# Minibinder against peptide-methionine (R)-S-oxide reductase: interface mutations one at a time

Target, peptide-methionine (R)-S-oxide reductase from a eukaryote (possibly one domain of it): MASSGGVSMAKSEEEWRAILSPEQFRILRLKGTEPPGTGEYNKFYGEGVYSCAGCGTPLYKSTTKFNSGCGWPAFFEGLPGAINRTPDPDGRRTEITCAACGGHLGHVFKGEGFKTPTDERHCVNSVSIKFAPPS

Starting binder, a 67-residue helical minibinder: DWLYYIEKNPQFLADLAYQFIDYVFHNGGYSEEADKVWNRLIDEAIRRRKKKLAKYIIEKRKKILAQ

This is the structural model for those sequences.
């Protein structure tokens, strides 16, 4: 810590590796993807809030979670200012990340015809998020 | 898991292909299980007359295996 002095505003990848599980690091920092149907929250619909597993920032309310059938947790809307969007280099998908720490969440798809307020599908890795019931 | 979702959710074929490519890229590439999924994705893309998607999957498979 002393030799790094003053560089505490954002975590280095080494600092992330120290606090994240290997799977969390692989997905949040290395932009990996969990296999479909395996995620803790894939078929979970409890009432509460989903926060970034890396930094703890609230990202989604349970009221926006829906069953898309795709094999990953799906949300139609993030909390205000919580989600950044970045087109993938190949132009086929749009990455979504935690706006606070840059942790990889997954991808957002638009216009698929779901009967939701936004017709968006935030396709999110369960490993990237943590659920908490209402306090 | 992958083979199940490819069969059950044909409307998501492209999405499943893209997600599988990301998965394999970050998990070391080749395995016999991955090989089955590659083949199924390509077969389904061809069967559904999605030739551009099939070509994309084949190109990505080649790039990942060549690393």
């Amino acid at each position: 810590m002393a030799s790094s002095g003053g560089v505490s505003m954002a975590k280095s990848e080494e600092e992330w590796r120290a606090i994240l599980s290997p799977e969390q690091f692989r997905i949040l920092r290395l932009k990996g993807t969990e296999p479909p149907g395996t995620g803790e929250y894939n078929k979970f619909y409890g009432e509460g809030v989903y926060s970034c597993a890396g930094c703890g920032t609230p990202l989604y309310k349970s009221t926006t979670k829906f069953n898309s059938g795709c094999g990953w947790p799906a949300f139609f809307e993030g909390l205000p200012g919580a989600i950044n969007r970045t087109p993938d280099p190949d132009g086929r998908r749009t990455e979504i990340t935690c706006a606070a720490c840059g942790g990889h969440l997954g991808h957002v798809f638009k216009g698929e015809g779901f009967k939701t307020p936004t017709d968006e599908r935030h396709c999110v890795n369960s490993v990237s998020i943590k659920f908490a019931p209402p306090s | 898991d992958w083979l199940y979702y490819i069969e059950k959710n044909p409307q998501f074929l492209a999405d499943l292909a893209y997600q599988f490519i990301d998965y394999v890229f970050h998990n070391g590439g080749y395995s016999e299980e991955a090989d089955k999924v590659w083949n199924r994705l390509i077969d389904e893309a061809i069967r559904r007359r999605k030739k551009k998607l099939a070509k994309y999957i084949i190109e990505k498979r080649k790039k990942i295996l060549a690393q």

The enzyme reduces oxidized methionine back to methionine. The binder sits on a patch built largely from loops. Target Pro35, Pro36 and Trp72 form a greasy area, with Gly69, Cys70 and Gly71 beside it. Arg92, Arg93 and Arg121 bring positive charge, and Leu30 lies at another edge. The binder reaches this patch mostly with helix 1, the loop after it and helix 2, while Tyr56 on helix 4 touches Arg92.

Every structure and every binding effect described here comes from a model, not from an experiment. Each trial changes the best design so far, "the incumbent", and a mutation is carried forward only if the prediction improves.

## 1. Tyr5Phe

Tyr5 is on helix 1 of the binder, where its ring packs against target Pro36, Gly37, Cys70 and Gly71. The mutation to phenylalanine removes only the hydroxyl and keeps the ring.

The change is predicted to be neutral, so the incumbent keeps Tyr5. Phe5 packs on the same four target residues, and binder Asn27 picks up a hydrogen bond to target Arg26. The likely reading is that the ring does the work here and the hydroxyl adds little.

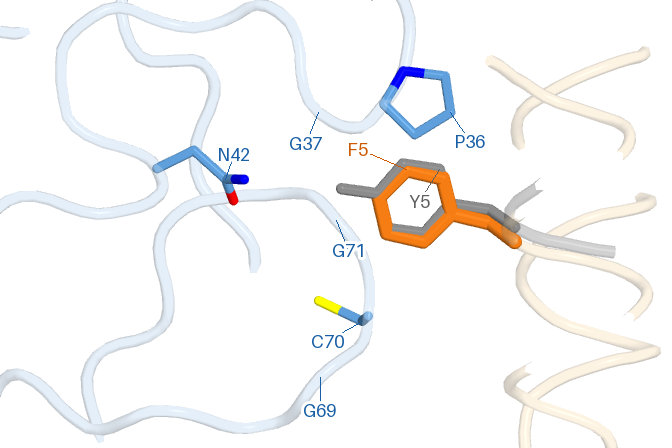
Close-up of Tyr5Phe, with the old side chain in gray, the new one in orange and target residues, including Pro36, Cys70 and Gly71, in blue. The close-ups each come from a single predicted structure, whose polar contacts are dashed; only those that persist from model to model count as bonds in the text.

## 2. Tyr23Ser

Tyr23, on helix 2, lays its ring against target Pro35. Serine replaces that ring with a small polar group.

This mutation is predicted to be deleterious, and Tyr23 stays. The model no longer places the residue with confidence, so there are no new contacts to interpret. Serine has too little surface to replace an aromatic ring against proline, which probably accounts for the loss.

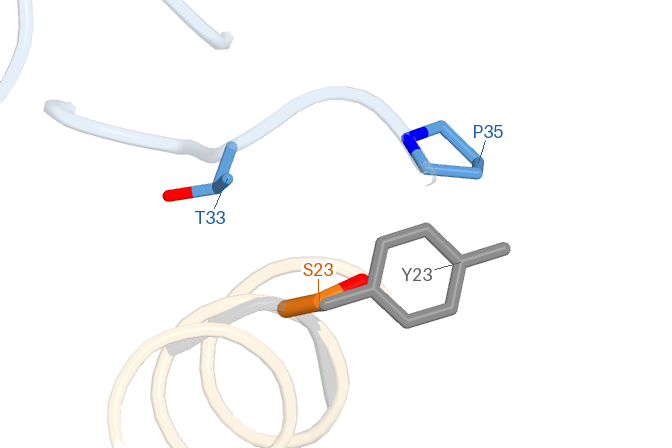
Close-up of Tyr23Ser beside target Thr33 and Pro35.

## 3. Asp1Tyr

Asp1 is the first residue of the binder, in a loop, and makes only marginal contact with target Pro36 and Thr38. Tyrosine trades its negative charge for a large aromatic side chain that could, in principle, cover more of the prolines.

By the model, the variant is less likely to bind than the incumbent, so Asp1 is retained. Tyr1 has no reliable placement at the interface. The contacts don't explain the drop, since the aspartate was doing little to begin with.

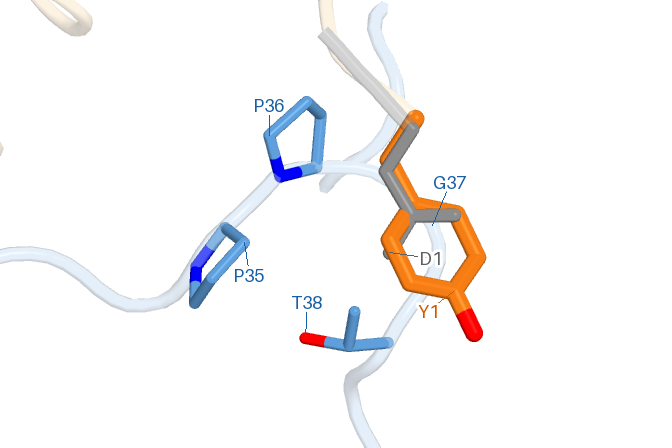
Close-up of Asp1Tyr near target Pro35, Pro36, Gly37 and Thr38.

## 4. Phe12Tyr

Phe12 sits in the loop between helices 1 and 2, packed on target Ser68, Gly69, Cys70 and Phe114. Tyrosine keeps the ring and adds a hydroxyl.

Computed binding goes up, and Tyr12 joins the incumbent. The new side chain hydrogen-bonds to the backbone of Ser68 and still packs on Ser68, Gly69 and Cys70, with Arg121 now in contact in place of Phe114. A plausible reason is that the hydroxyl gains a polar partner while the ring keeps most of its packing.

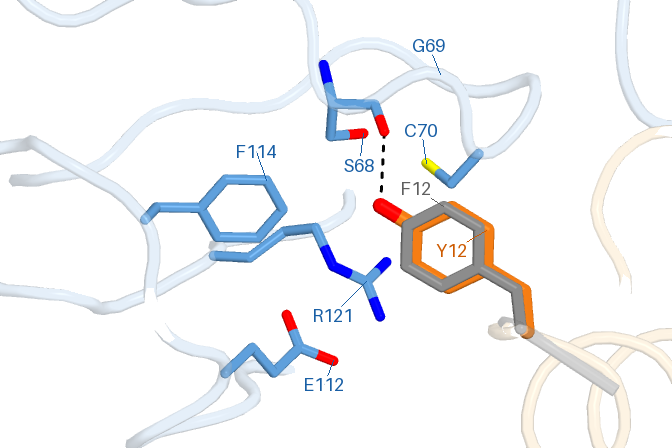
Close-up of Phe12Tyr with target Ser68, Gly69, Cys70, Glu112, Phe114 and Arg121.

## 5. Tyr5Ser

Back at position 5, the incumbent's Tyr5 still packs on target Pro36, Gly37, Cys70 and Gly71. Serine keeps a hydroxyl but discards the ring, the reverse of the phenylalanine test.

The mutation is predicted to be strongly deleterious and is dropped. The model gives no trustworthy position for Ser5. Set beside the neutral phenylalanine, this suggests that the ring's packing surface is what matters.

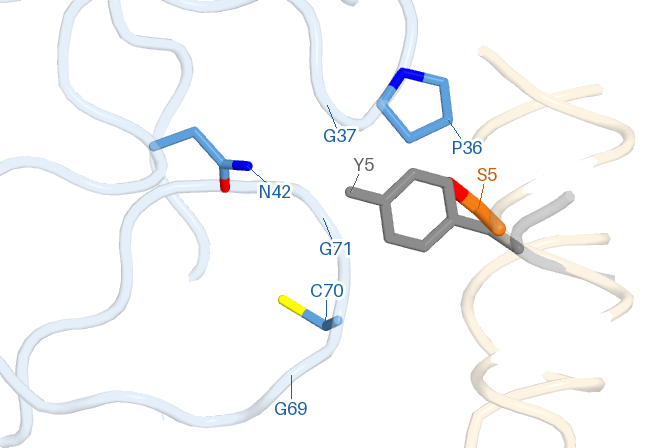
Close-up of Tyr5Ser with target Pro36, Gly37, Asn42, Gly69, Cys70 and Gly71.

## 6. His26Arg

His26, towards the end of helix 2, packs on target Leu30 and Gly32, and its side chain hydrogen-bonds to the backbone of Leu30. Arginine is longer and carries a full positive charge.

Arg26 is predicted to be worse than histidine, so the incumbent is unchanged. Its contacts can't be read with confidence. One likely problem is charge: target Arg26 and Lys31 are close by, and a third positive group gains nothing from them.

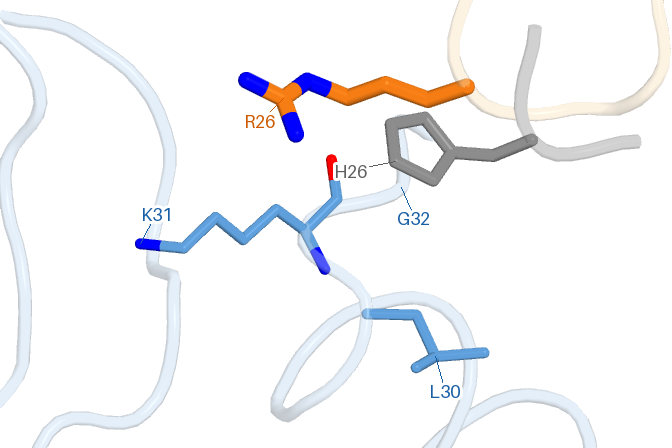
Close-up of His26Arg beside target Leu30, Lys31 and Gly32.

## 7. Tyr23Asn

Position 23 is tested again, with Tyr23 still packed on target Pro35. Asparagine is polar like serine, but larger and able to form more hydrogen bonds.

The model again expects weaker binding, and Tyr23 remains. No dependable contact is seen for Asn23. As with serine, the probable cost is the aromatic surface against Pro35, which an amide does not replace.

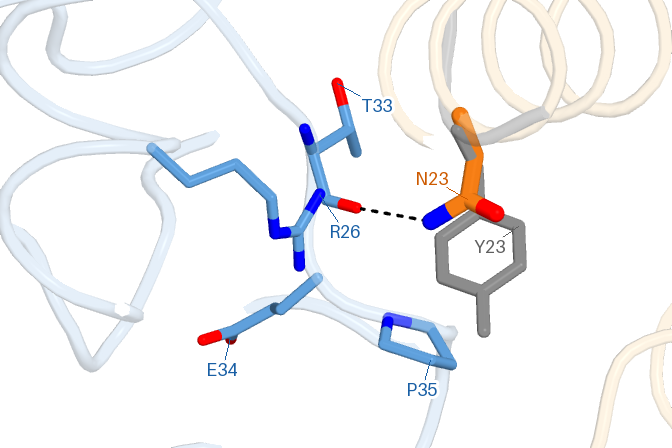
Close-up of Tyr23Asn with target Arg26, Thr33, Glu34 and Pro35.

## 8. Asn9Leu

Asn9 lies in the loop after helix 1, and its side chain hydrogen-bonds to the backbone of target Gly69. Leucine is greasy, branched and unable to make that bond.

Computed binding goes down, so Asn9 is kept. Leu9 is not confidently placed. Either the lost hydrogen bond or the bulkier side chain could be responsible, and this trial alone can't separate them.

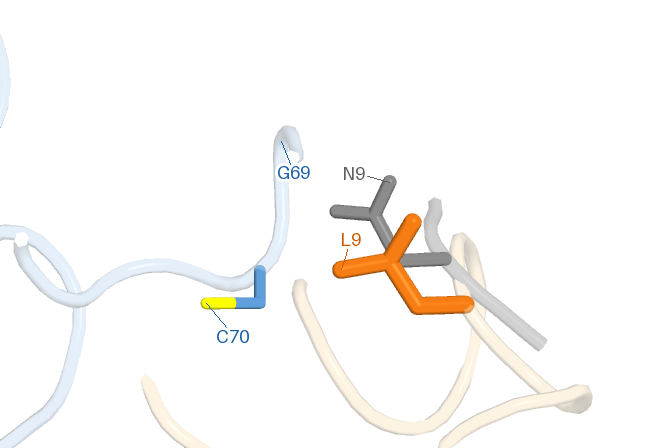
Close-up of Asn9Leu beside target Gly69 and Cys70.

## 9. Tyr23Leu

This mutation also removes the Tyr23 ring from target Pro35, but puts a hydrophobic side chain in its place. It asks whether any greasy group will serve.

The answer from the model is a large loss, and the incumbent holds. Leu23 has no confident position. Hydrophobicity alone evidently does not replace the aromatic ring here, though the contacts don't show why leucine fares worse than the polar substitutes.

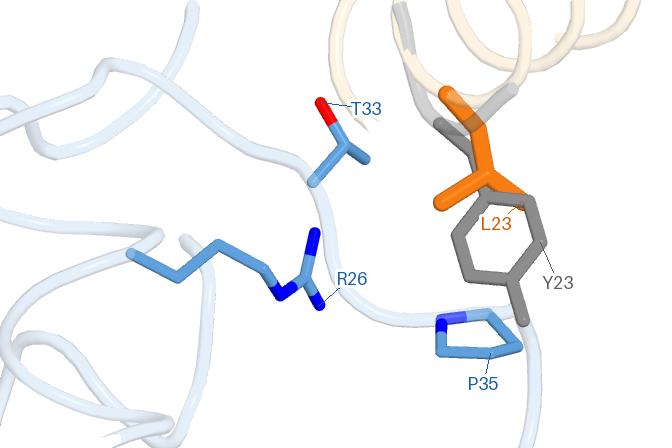
Close-up of Tyr23Leu with target Arg26, Thr33 and Pro35.

## 10. His26Leu

His26 still contacts target Leu30 and Gly32 and bonds to the backbone of Leu30. Leucine gives up the hydrogen bond and offers a purely hydrophobic side chain.

The mutation is predicted to be beneficial, and Leu26 enters the incumbent. Its contacts are fewer: it packs on Leu30 alone. A reasonable inference is that matching one greasy side chain with another is worth more here than the histidine's polar contact.

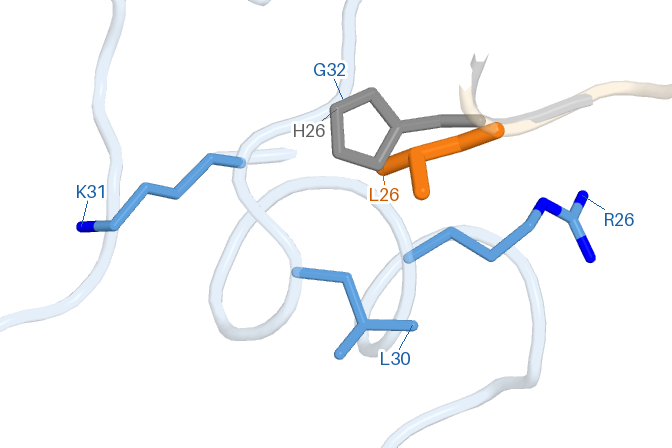
Close-up of His26Leu near target Arg26, Leu30, Lys31 and Gly32.

## 11. Tyr5Leu

Tyr5 is challenged once more, this time by a hydrophobic residue without a ring. The tyrosine's packing on target Pro36, Gly37, Cys70 and Gly71 is as before.

Leu5 is far less likely to bind, by the model, and Tyr5 stays. The new residue is not placed reliably. Together with the phenylalanine and serine results, this points to a need for a flat aromatic ring rather than for greasiness in general.

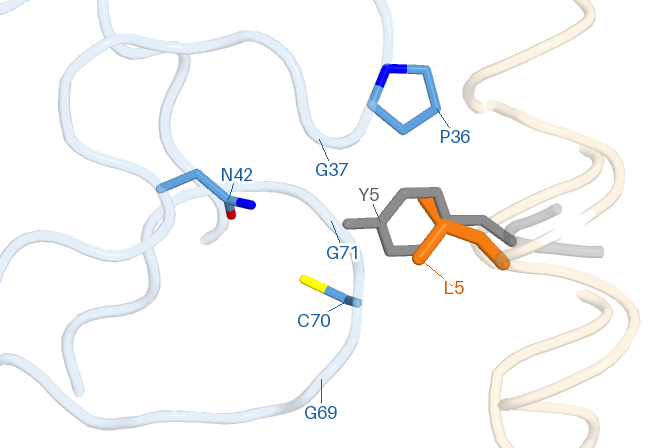
Close-up of Tyr5Leu with target Pro36, Gly37, Asn42, Gly69, Cys70 and Gly71.

## 12. Asn9Leu, on the newer incumbent

The same mutation as in trial 8 is repeated, now with Leu26 in the background. Asn9 still uses its side chain to bond to the backbone of target Gly69.

It is predicted to be strongly deleterious this time, a heavier loss than before, and Asn9 remains. Once more the model has no confident placement for Leu9. The poor result carries over to the new background, but the contacts don't say why it is larger.

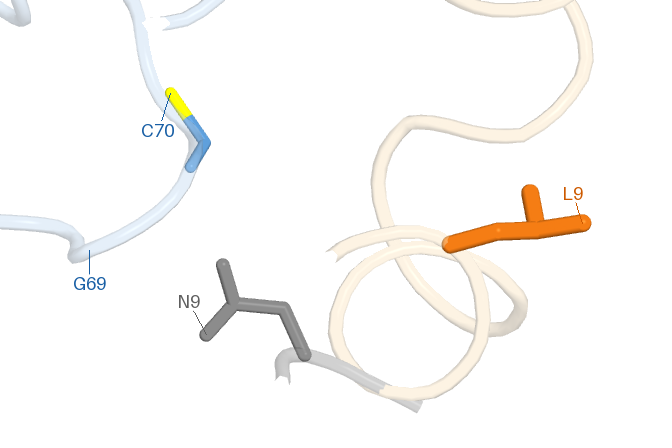
Asn9Leu laid onto the earlier design's pose, with target Gly69 and Cys70.

## 13. Asp15Glu

Asp15, on helix 2, packs on target Phe109 and forms a salt bridge with target Arg121. Glutamate has the same charge on a side chain one carbon longer.

The prediction is essentially unchanged, so the incumbent keeps aspartate. Glu15 retains both the packing and the salt bridge, and binder Gln19 now packs on target Thr33. With charge and partners preserved, a neutral result is unsurprising.

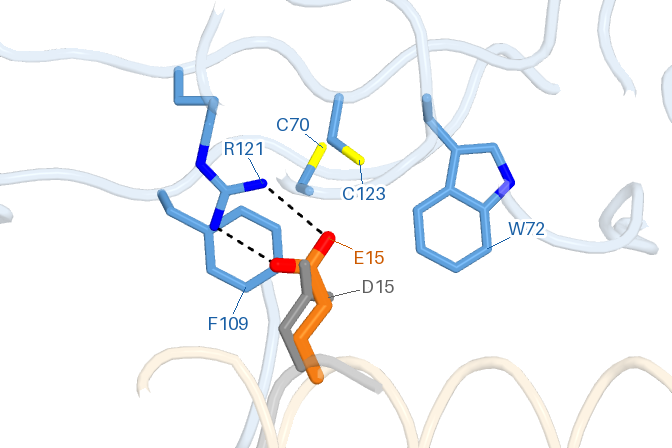
Close-up of Asp15Glu with target Cys70, Trp72, Phe109, Arg121 and Cys123.

## 14. Asp15Gln

Glutamine is about as long as glutamate but uncharged. It replaces the same Asp15, with its packing on target Phe109 and its salt bridge to Arg121.

Computed binding improves, and Gln15 is carried forward. It still packs on Phe109 and now hydrogen-bonds to Arg121, while binder Gln19 gains a hydrogen bond to target Arg93. Perhaps a neutral side chain pays less than a charged one to leave water beside Phe109, while still satisfying the arginine.

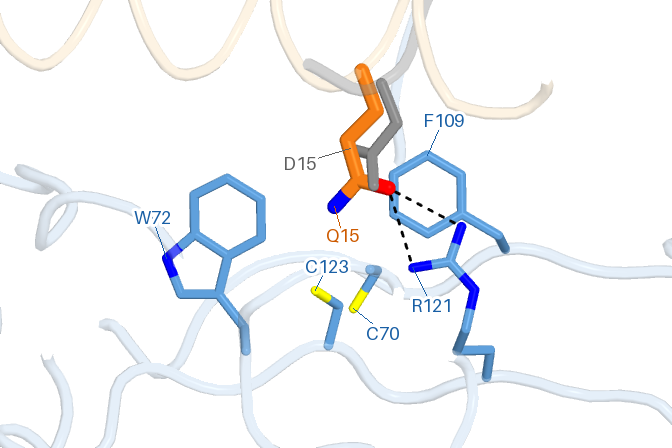
Close-up of Asp15Gln with target Cys70, Trp72, Phe109, Arg121 and Cys123.

## 15. Tyr12Ala

Tyr12, carried since trial 4, bonds to the backbone of target Ser68 and packs on Ser68, Gly69, Cys70 and Arg121. Alanine cuts the side chain back to a methyl group.

The model predicts a severe loss, and Tyr12 is retained. Ala12 only grazes Cys70, and the new packing of binder Gln15 on target Trp72 does not compensate. The lost ring and hydrogen bond are the likely cause.

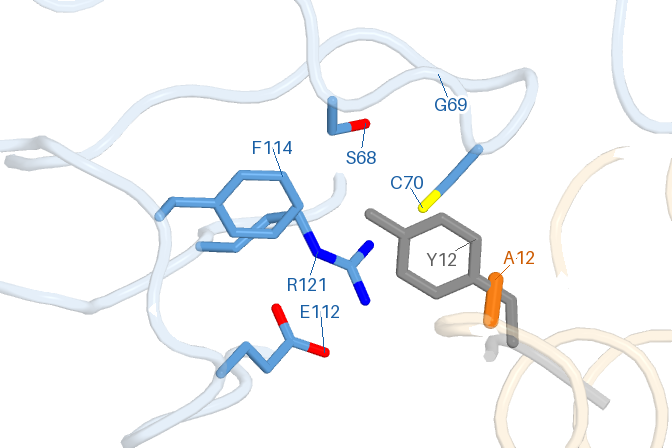
Close-up of Tyr12Ala with target Ser68, Gly69, Cys70, Glu112, Phe114 and Arg121.

## 16. Trp2Arg

Trp2, near the start of helix 1, packs on target Pro35, Pro36 and Trp72. Arginine is long as well, but charged and without an aromatic ring.

This is predicted to be highly deleterious, and Trp2 stays. Arg2 has no confident pose to examine. A positive charge is probably a poor substitute for a broad hydrophobic ring against two prolines and a tryptophan.

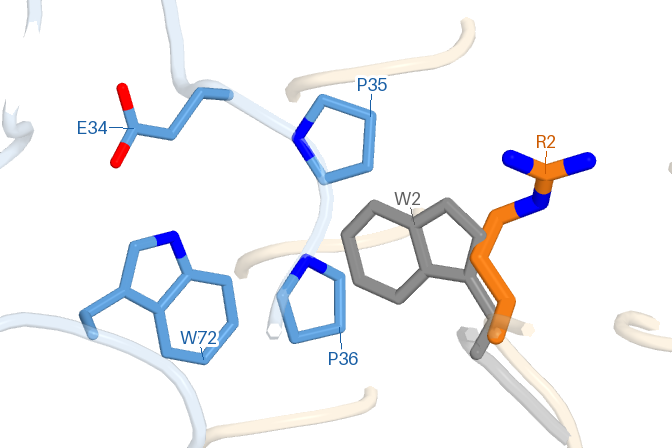
Trp2Arg laid onto the earlier design's pose, with target Glu34, Pro35, Pro36 and Trp72.

## 17. Asn9Ala

At position 9, alanine removes the side-chain hydrogen bond to the backbone of target Gly69, as leucine does, but it is much smaller.

The mutation is predicted to be beneficial, and Ala9 joins the incumbent. It makes only slight contact with Gly69, while the backbone of binder Asp1 gains a hydrogen bond with the backbone of target Pro36. Since both replacements lose asparagine's bond, leucine's bulk is the likelier source of its trouble.

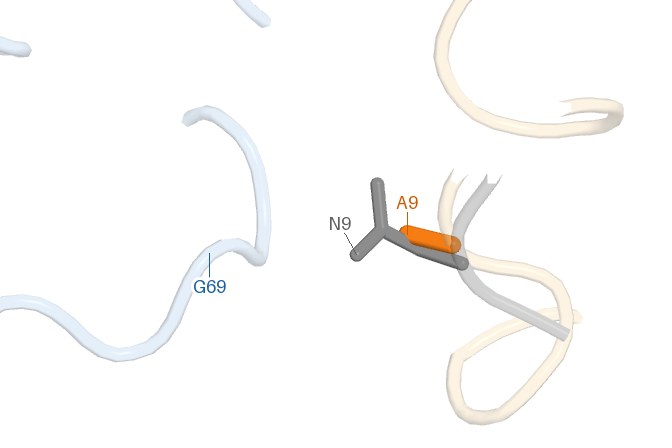
Close-up of Asn9Ala beside target Gly69.

## The final design

The best design overall is the one from trial 17, carrying Phe12Tyr, His26Leu, Asp15Gln and Asn9Ala. It is predicted to be far better than the starting binder, and its modelled interface is confident.

Final binder: DWLYYIEKAPQYLAQLAYQFIDYVFLNGGYSEEADKVWNRLIDEAIRRRKKKLAKYIIEKRKKILAQ

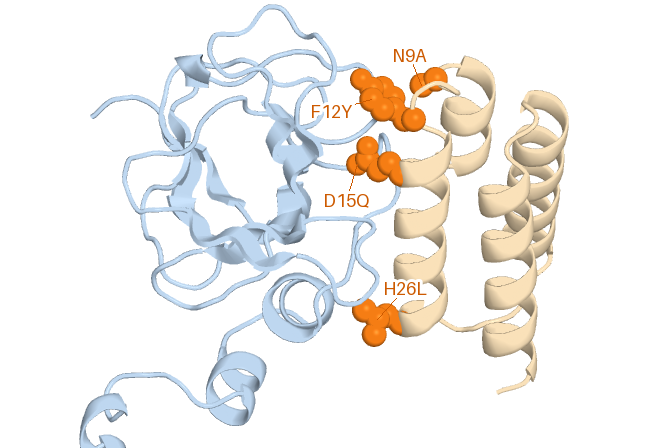
The whole final complex, with the target in pale blue, the binder in pale orange and the side chains that differ from the start as orange spheres.

## What this target wants from a binder

The predictions favor aromatic side chains over the target's prolines and the neighboring glycine and cysteine surface. Position 5 accepts tyrosine or phenylalanine, but not serine or leucine. Position 23 favors tyrosine over serine, asparagine and leucine. Trp2 looks equally important, though arginine is the only alternative tested. At position 12, an aromatic ring with a hydroxyl is best: tyrosine beats phenylalanine, and alanine loses heavily.

Around the edges, the preferences are more specific. Position 26 favors hydrophobic leucine against target Leu30, over histidine and especially over arginine. Position 15 favors a neutral, hydrogen-bonding glutamine near Phe109 and Arg121, while aspartate and glutamate rank about equally behind it. Position 9 favors a small residue: alanine is preferred to asparagine, and leucine fails in both backgrounds.

The things to avoid, by these predictions, are swapping the key rings for small, polar or merely greasy side chains, adding positive charge at positions 2 or 26, and crowding Gly69. A hydrogen bond is not automatically worth keeping, as positions 9 and 26 show. At position 1, tyrosine is unfavorable for reasons the contacts leave open.